# Shaping a nanobody against a head-closure protein

The target is a head-closure protein, or possibly one domain of it.

Target sequence: MKKAKISKEIIVIIKATKKPVTIEAVLWDKSGRSQGAMGNFLPSSNRRLDYSNCGTGDCPELYIVTLEGDMHVSVGDYVIKGVQGEFYPCKPDIFKATYDFKEEE

The binder is a nanobody of 114 residues, with three variable loops (CDR1, CDR2 and CDR3) on a supporting framework.

Starting sequence: QVQLQESGGGLVQAGGSLRLSCAASGSISDMDPMGWYRQAPGKQREFVAISLEDYTDYAGSVKGRFTISRDNAKNTVYLQMNSLEPEDTAVYYCNVRDGSTHYWGQGTQVTVSA

Folding the sequences together gives this model.
Amino acid sequence: MKKAKISKEIIVIIKATKKPVTIEAVLWDKSGRSQGAMGNFLPSSNRRLDYSNCGTGDCPELYIVTLEGDMHVSVGDYVIKGVQGEFYPCKPDIFKATYDFKEEE
Amino acid sequence: QVQLQESGGGLVQAGGSLRLSCAASGSISDMDPMGWYRQAPGKQREFVAISLEDYTDYAGSVKGRFTISRDNAKNTVYLQMNSLEPEDTAVYYCNVRDGSTHYWGQGTQVTVSA
Repeated sequence: MKKAKISKEIIVIIKATKKPVTIEAVLWDKSGRSQGAMGNFLPSSNRRLDYSNCGTGDCPELYIVTLEGDMHVSVGDYVIKGVQGEFYPCKPDIFKATYDFKEEE
Repeated sequence: QVQLQESGGGLVQAGGSLRLSCAASGSISDMDPMGWYRQAPGKQREFVAISLEDYTDYAGSVKGRFTISRDNAKNTVYLQMNSLEPEDTAVYYCNVRDGSTHYWGQGTQVTVSA
């Protein structure tokens, strides 16, 4: 008589290497140049520009609009278009550490 | 220093049109955004339109009715306001952004009567 083999459910740490991809990104620094570039890059359905502080402070503030809510884009961040067309902010140090790129001239 | 002078405000009946002008004095660049904001009584100042280089943008409430244009040779920005509604009543401010610094005009009153 052969015993049925009891399978184990194992939850393990998986090591994986990300497939190389080329992405597009735009630097946000609140300048007119970055705002113009962002307006051409980030569709209006995926962005909100908040001008409410322009009379009293530094403006505009940029948000990436997602189904889960708005993500604030800080000065110096890159806005990345992901491989599935999603947009997200990336800190400048993280961007420089994870991507090879030439700064736009 | 940049100084801004708005003109073209006034009283108009609903459905009418006005054209605002804003002349800038001092050093500004084609890369410096110029735009229009407005403030109705008891409300926060709100964005209306912006023009820089090859980029324009409008508040949703005015899109299709208002047109921003810019004459860089005269350092002047214009706002053509068509199909005006009473809700467009506000003080309209010209803005120039030089890096992180904002320059504002004194404002021009637009009043749209029913």

Residues are numbered sequentially along each chain, not by an antibody scheme. The site on the target includes helical residues G32, R33, Q35, G36, G39 and N40, strand residues R47 and L49, and loop residues K30, S31, Y51, C54 to G57, and C59.

All structures and outcomes here are model predictions, and experiments might tell a different story. The starting design cannot be placed on the target with confidence. Each mutant is made from, and compared with, the best design so far.

## 1. Y55D and D57T

What happens if the binder's CDR2 trades a ring for an acid, Y55D, and an acid for a small hydroxyl side chain, D57T?

Prediction: The mutant is a poorer predicted binder. Neither it nor the starting design has a reliable pose, so contacts cannot explain the difference, and the blame cannot be divided between the substitutions.

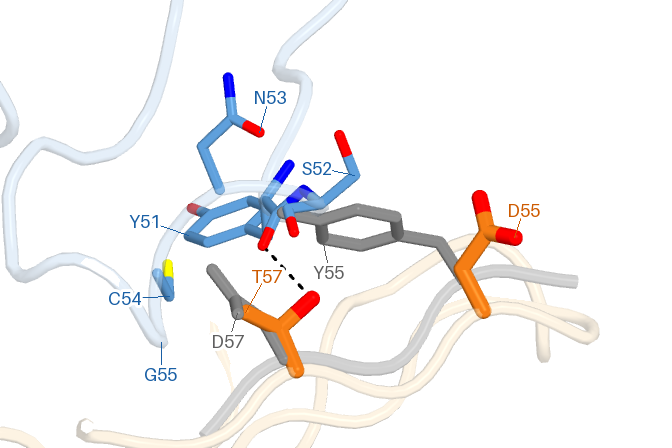
Y55D and D57T near target Y51 to G55, with the old binder laid onto the new pose; old side chains are gray, new ones orange and target residues blue. Dashes in these pictures mark polar contacts in a single prediction; the description keeps to bonds found in a majority of the models.

## 2. Y55S and G99A

Suppose Y55S shortens a CDR2 side chain while G99A adds a methyl group in CDR3: how does the design fare?

Prediction: The pair is computed to be unfavorable. Serine keeps a hydroxyl but gives up the ring, and alanine restricts the backbone more than glycine. With the binder's placement uncertain, neither change can be tied to a contact.

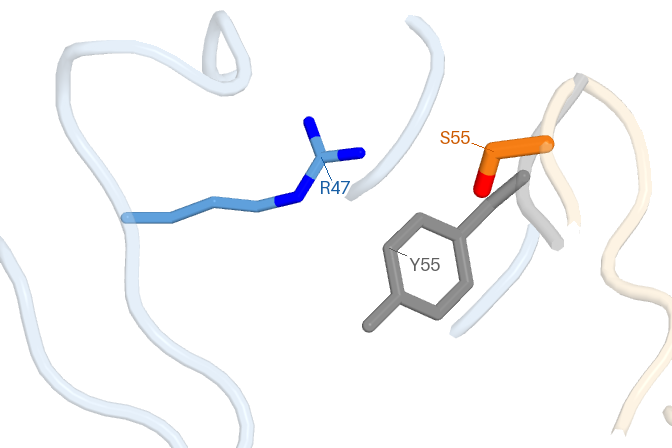
Y55S beside target R47, with the old binder laid onto the new pose.

## 3. H102F

What does H102F do, exchanging a polar ring in CDR3 for a hydrophobic one?

Prediction: This substitution is predicted to be harmful. There is no dependable pose to interpret, but the change is made alone. We can tentatively infer that histidine's smaller ring or its hydrogen-bonding nitrogens suit this position better.

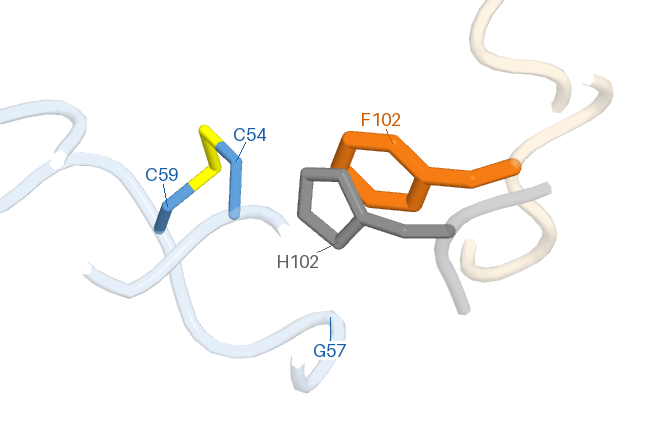
H102F with target C54, G57 and C59.

## 4. R97K and H102D

How does CDR3 respond when R97K swaps one positive side chain for another and H102D adds a negative one?

Prediction: The result is a poorer predicted binder. The pose remains unresolved and offers no explanation. Histidine 102 is again replaced in a losing mutant, though R97K could also contribute.

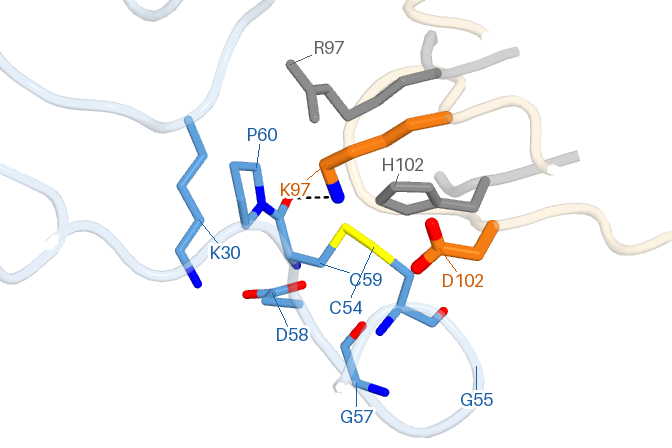
R97K and H102D near target K30, C54, G55 and G57 to P60.

## 5. L52N and H102K

What about a positive charge there, H102K, together with L52N, which makes a CDR2 side chain polar?

Prediction: Together they are predicted to be harmful, and the starting design remains the best design so far. No trustworthy contacts are available. Neither charge at binder position 102 has helped, but each comes with a second substitution that clouds the comparison.

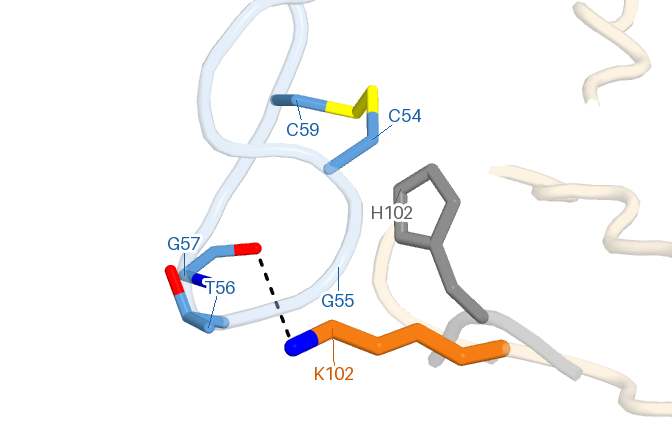
H102K alongside target C54 to G57 and C59.

## 6. Y55R

What follows from Y55R alone, which puts a long, positive side chain in CDR2?

Prediction: Y55R is computed to be unfavorable. The binder still has no settled placement, so the structural reason is unknown. Acidic, small and basic replacements for this ring have now all appeared in losing mutants, with only arginine tested alone.

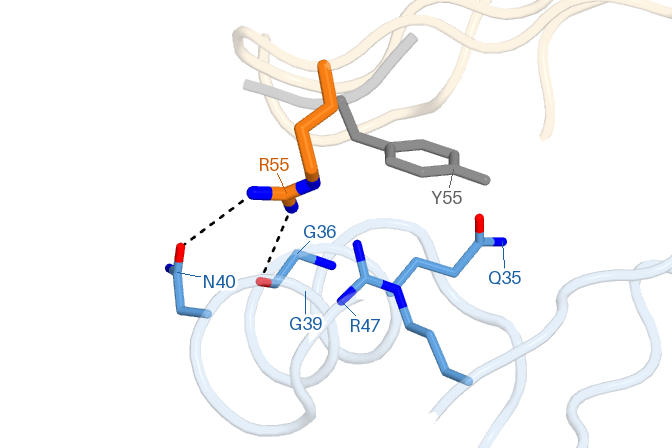
Y55R among target Q35, G36, G39, N40 and R47, with the old binder laid onto the new pose.

## 7. E53Q and Y55W

What if E53Q removes a negative charge from CDR2 while Y55W enlarges the nearby ring?

Prediction: This mutant is a better predicted binder and becomes the best design so far. A credible pose now emerges. Binder W55 rests against target Q35, G39, R47 and L49, spanning helix and strand, while binder Q53 only grazes target G36.

Glycine has no side chain, so it leaves a helix surface open to a broad, flat ring, and leucine and the stem of arginine offer nonpolar surface. That makes tryptophan a plausible source of the gain, although E53Q may also matter.

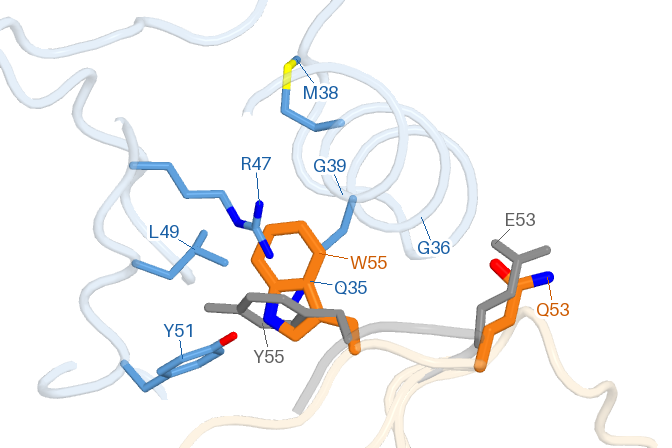
Y55W and E53Q near target Q35, G36, G39, R47 and L49, with the old binder laid onto the new pose.

## 8. R97L and H102I

How does the design take to aliphatic side chains in CDR3, through R97L and H102I?

Prediction: The combination is predicted to be harmful and is dropped. Beforehand, binder R97 hydrogen-bonds to target Q35, and binder H102 lies against target C54. Afterward, the pose is uncertain. Neither new side chain can form a hydrogen bond, and isoleucine lacks histidine's flat face, so lost polarity or altered shape could be responsible.

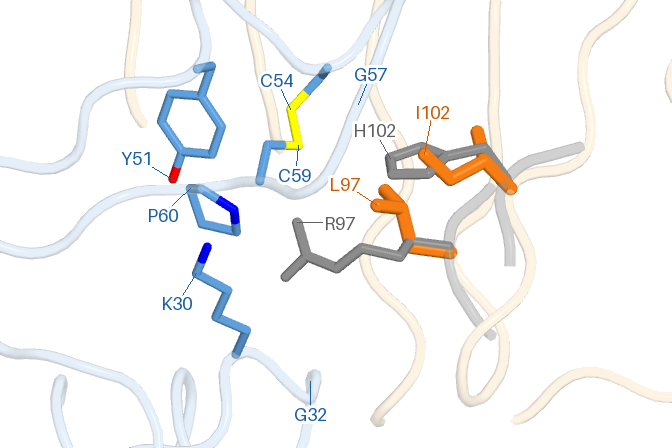
R97L and H102I near target K30, G32, C54, G57 and C59, with the mutant laid onto the earlier design's pose.

## 9. L52I and D57N

What comes of two conservative substitutions in CDR2, L52I and D57N?

Prediction: The mutant is a far poorer predicted binder. In the best design so far, binder L52 fits against target G32 and Q35, and binder D57 against target Y51. The mutant can no longer be placed reliably. Isoleucine branches closer to the backbone, and asparagine removes a charge. Either might upset the fit, so chemical similarity is no guarantee at an interface.

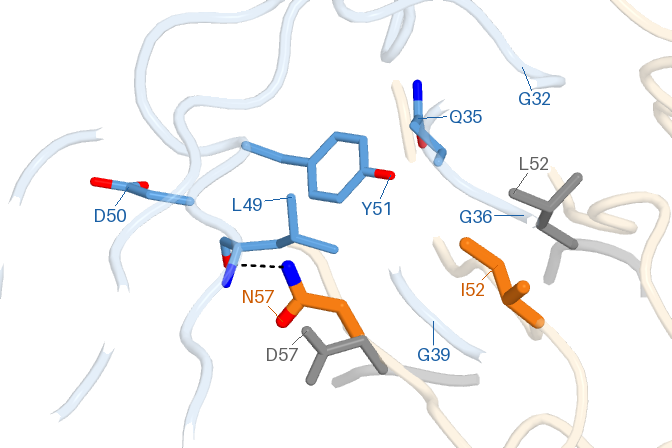
L52I and D57N with target G32, Q35, G36, G39 and L49 to Y51.

## 10. P33W and L52P

What happens when P33W replaces a proline in CDR1 with a large ring, and L52P introduces a proline in CDR2?

Prediction: The pair is computed to be strongly favorable, and both substitutions are carried forward. The pose shifts. Where binder P33 met target G32, W33 now reaches target C59, while binder P52 keeps leucine's contacts with target G32 and Q35.

Elsewhere, binder D32 gains a hydrogen bond to the backbone of target G32, binder W55 exchanges target Q35 for G36, and binder M31 leaves target R33. Tryptophan may supply reach toward the target loop while compact, rigid proline sits close to the helix, but their contributions are not separated.

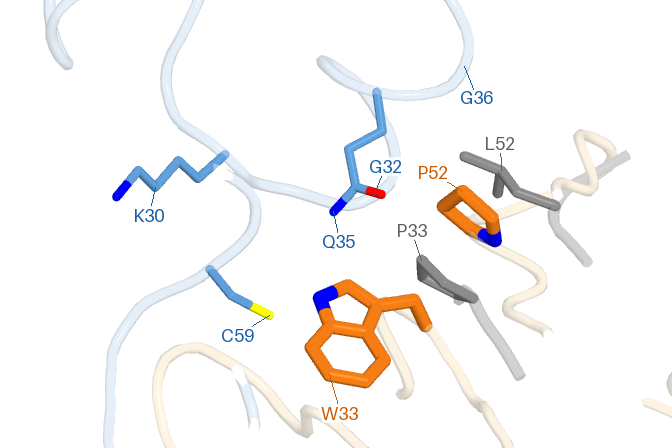
P33W and L52P with target K30, G32, Q35, G36 and C59.

## 11. D57H and R97E

What is the effect of putting a ring in CDR2 with D57H and reversing a charge in CDR3 with R97E?

Prediction: These substitutions are predicted to be very harmful. Before them, binder D57 both touches and hydrogen-bonds to target Y51, and binder R97 now bonds to the backbone of target K30. After them, no convincing pose remains. Glutamate cannot donate a hydrogen bond as arginine does, and histidine may fit poorly beside the tyrosine; either change could account for the drop.

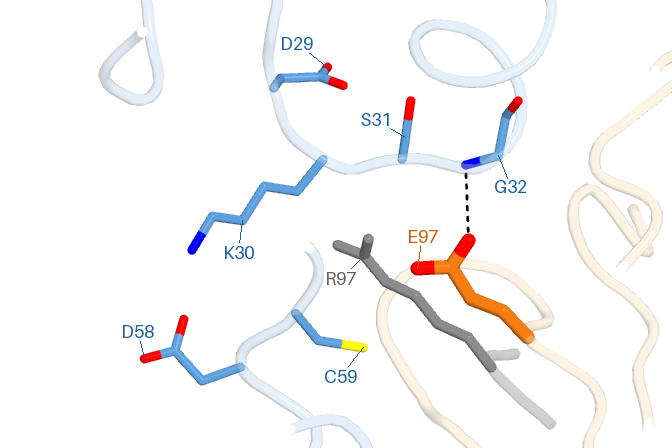
R97E near target D29 to G32, D58 and C59.

## 12. T101S

Does removing a methyl group from CDR3, through T101S, change anything?

Prediction: T101S is predicted to be harmless, leaving the design about level, and it is not carried forward. Neither threonine nor serine makes a lasting contact with the target, which probably explains the indifference.

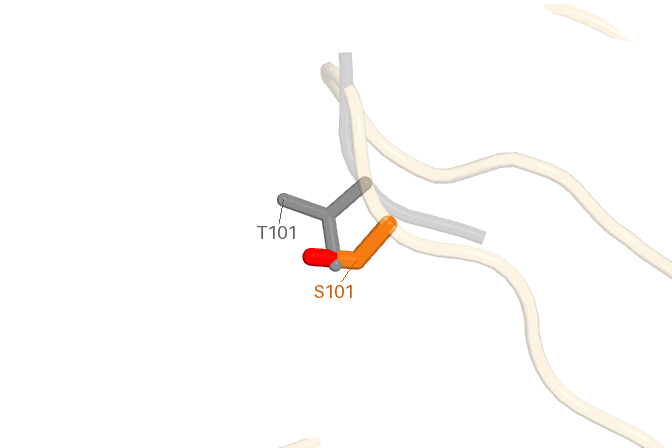
T101S, with no target residue close enough to be drawn.

## 13. R97N

What if R97N replaces the long, charged arginine in CDR3 with a short, neutral amide?

Prediction: R97N gives a better predicted binder, which becomes the best design so far. The hydrogen bond from binder R97 to the backbone of target K30 disappears, and N97 has no persistent target contact. However, binder Q53 gains a backbone-to-backbone hydrogen bond with target G32, and the backbone of binder D54 bonds to target N40.

This single substitution earns the credit, yet the new contacts form in another loop. One inference is that asparagine lets CDR2 settle more closely against the helix. Simply removing arginine may not be enough, since leucine, lysine and glutamate all appear here in losing pairs.

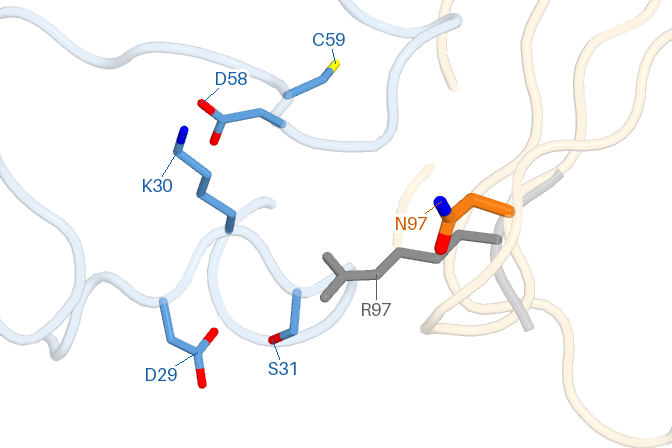
R97N near target D29, K30, S31, D58 and C59.

## 14. P52F and W55Y

How does CDR2 fare with more bulk at one position, P52F, and less at another, W55Y?

Prediction: The exchange is computed to be strongly unfavorable. Binder P52 had nestled against target G32 and Q35, and binder W55 had covered target G36, G39, R47 and L49. The mutant has no dependable placement. Phenylalanine may crowd the helix or loosen the loop, and tyrosine offers less surface than tryptophan, but we cannot tell which matters more.

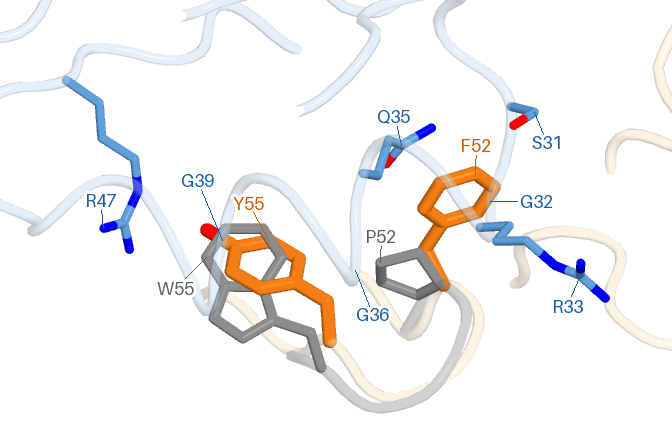
W55Y and P52F near target G32, Q35, G36, G39 and R47, with the mutant laid onto the earlier design's pose.

## 15. D32L and W33K

What results in CDR1 when D32L makes an acidic position hydrophobic and W33K makes an aromatic one positive?

Prediction: A far poorer predicted binder results. Binder D32 had leaned on target S31 and hydrogen-bonded to the backbone of target G32, while binder W33 lay against target C54 and C59. The pose now becomes doubtful. Leucine's side chain cannot accept that bond, and lysine lacks a broad ring, so both are plausible causes.

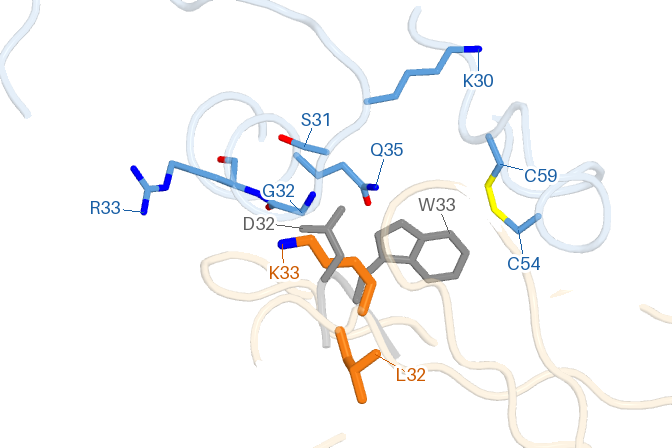
W33K and D32L near target K30 to R33, C54 and C59, with the mutant laid onto the earlier design's pose.

## 16. D54L and D57Q

What happens if CDR2 sheds negative charge through D54L and D57Q?

Prediction: This pair is predicted to be very harmful. Previously, the backbone of binder D54 bonded to target N40, and binder D57 engaged target Y51 by packing and hydrogen bonding. The mutant cannot be positioned with confidence. Leucine could in principle keep a backbone bond, so any harm from it may come through loop shape. Glutamine, longer than aspartate and uncharged, may meet the tyrosine less well.

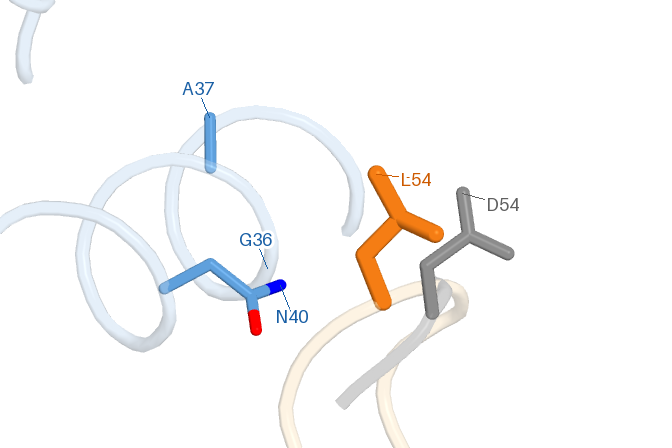
D54L beside target G36, A37 and N40, with the mutant laid onto the earlier design's pose.

## 17. W33P and W55Y

What if W33P in CDR1 and W55Y in CDR2 restore the starting residues at those positions?

Prediction: The mutant is a far poorer predicted binder and is set aside. It does retain a pose. Binder P33 touches target G32 in place of C54 and C59. Binder Y55 still covers target G36 and G39 and hydrogen-bonds to R47, but loses tryptophan's packing against R47 and L49.

Elsewhere, binder M31 regains target R33, binder D32 loses target S31 and G32, and binder Y37 loses its bond to the backbone of target Y51. The new contacts apparently do not compensate, suggesting that the tryptophans, as a pair, help seat the wider interface.

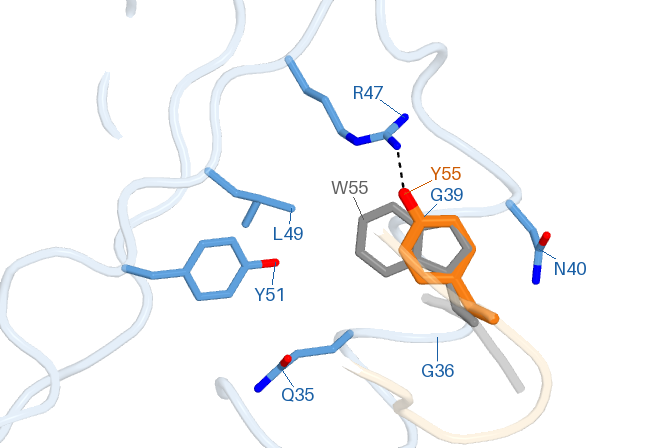
W55Y with target Q35, G36, G39, N40, R47, L49 and Y51.

## What does this target want from a binder?

The best design overall is mutant 13, which carries P33W, L52P, E53Q, Y55W and R97N. It is a far better predicted binder than the starting design, and its interface is modelled with confidence.

Final sequence: QVQLQESGGGLVQAGGSLRLSCAASGSISDMDWMGWYRQAPGKQREFVAISPQDWTDYAGSVKGRFTISRDNAKNTVYLQMNSLEPEDTAVYYCNVNDGSTHYWGQGTQVTVSA

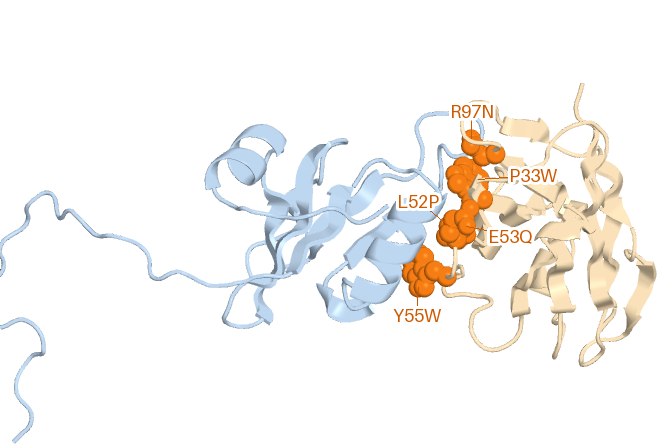
The whole final complex, with the target pale blue, the binder pale orange and side chains that differ from the start as orange spheres.

The predictions favor broad aromatic side chains at binder positions 33 and 55: W33 against target C54 and C59, and W55 across target G36, G39, R47 and L49. Along the target helix, they favor a close approach, with compact binder P52 against G32 and Q35, binder D32 bonding to the backbone of G32, and the backbones of binder Q53 and D54 bonding to G32 and N40 respectively. At binder position 97, short, neutral asparagine is preferred to arginine.

Target Y51 is met by binder F47, I50 and D57, with binder Y37 bonding to its backbone. Binder H102 lies against target C54 and G55 and bonds to the backbone of G57, while binder W104 also rests on G55. The predictions support keeping the small acid at 57 and the polar ring at 102, since every mutant replacing either fares worse.

They also argue against shrinking the tryptophans, placing a bulky ring at 52, or making 32 and 54 hydrophobic. These warnings come from paired substitutions, so they apply most firmly to the combinations tried.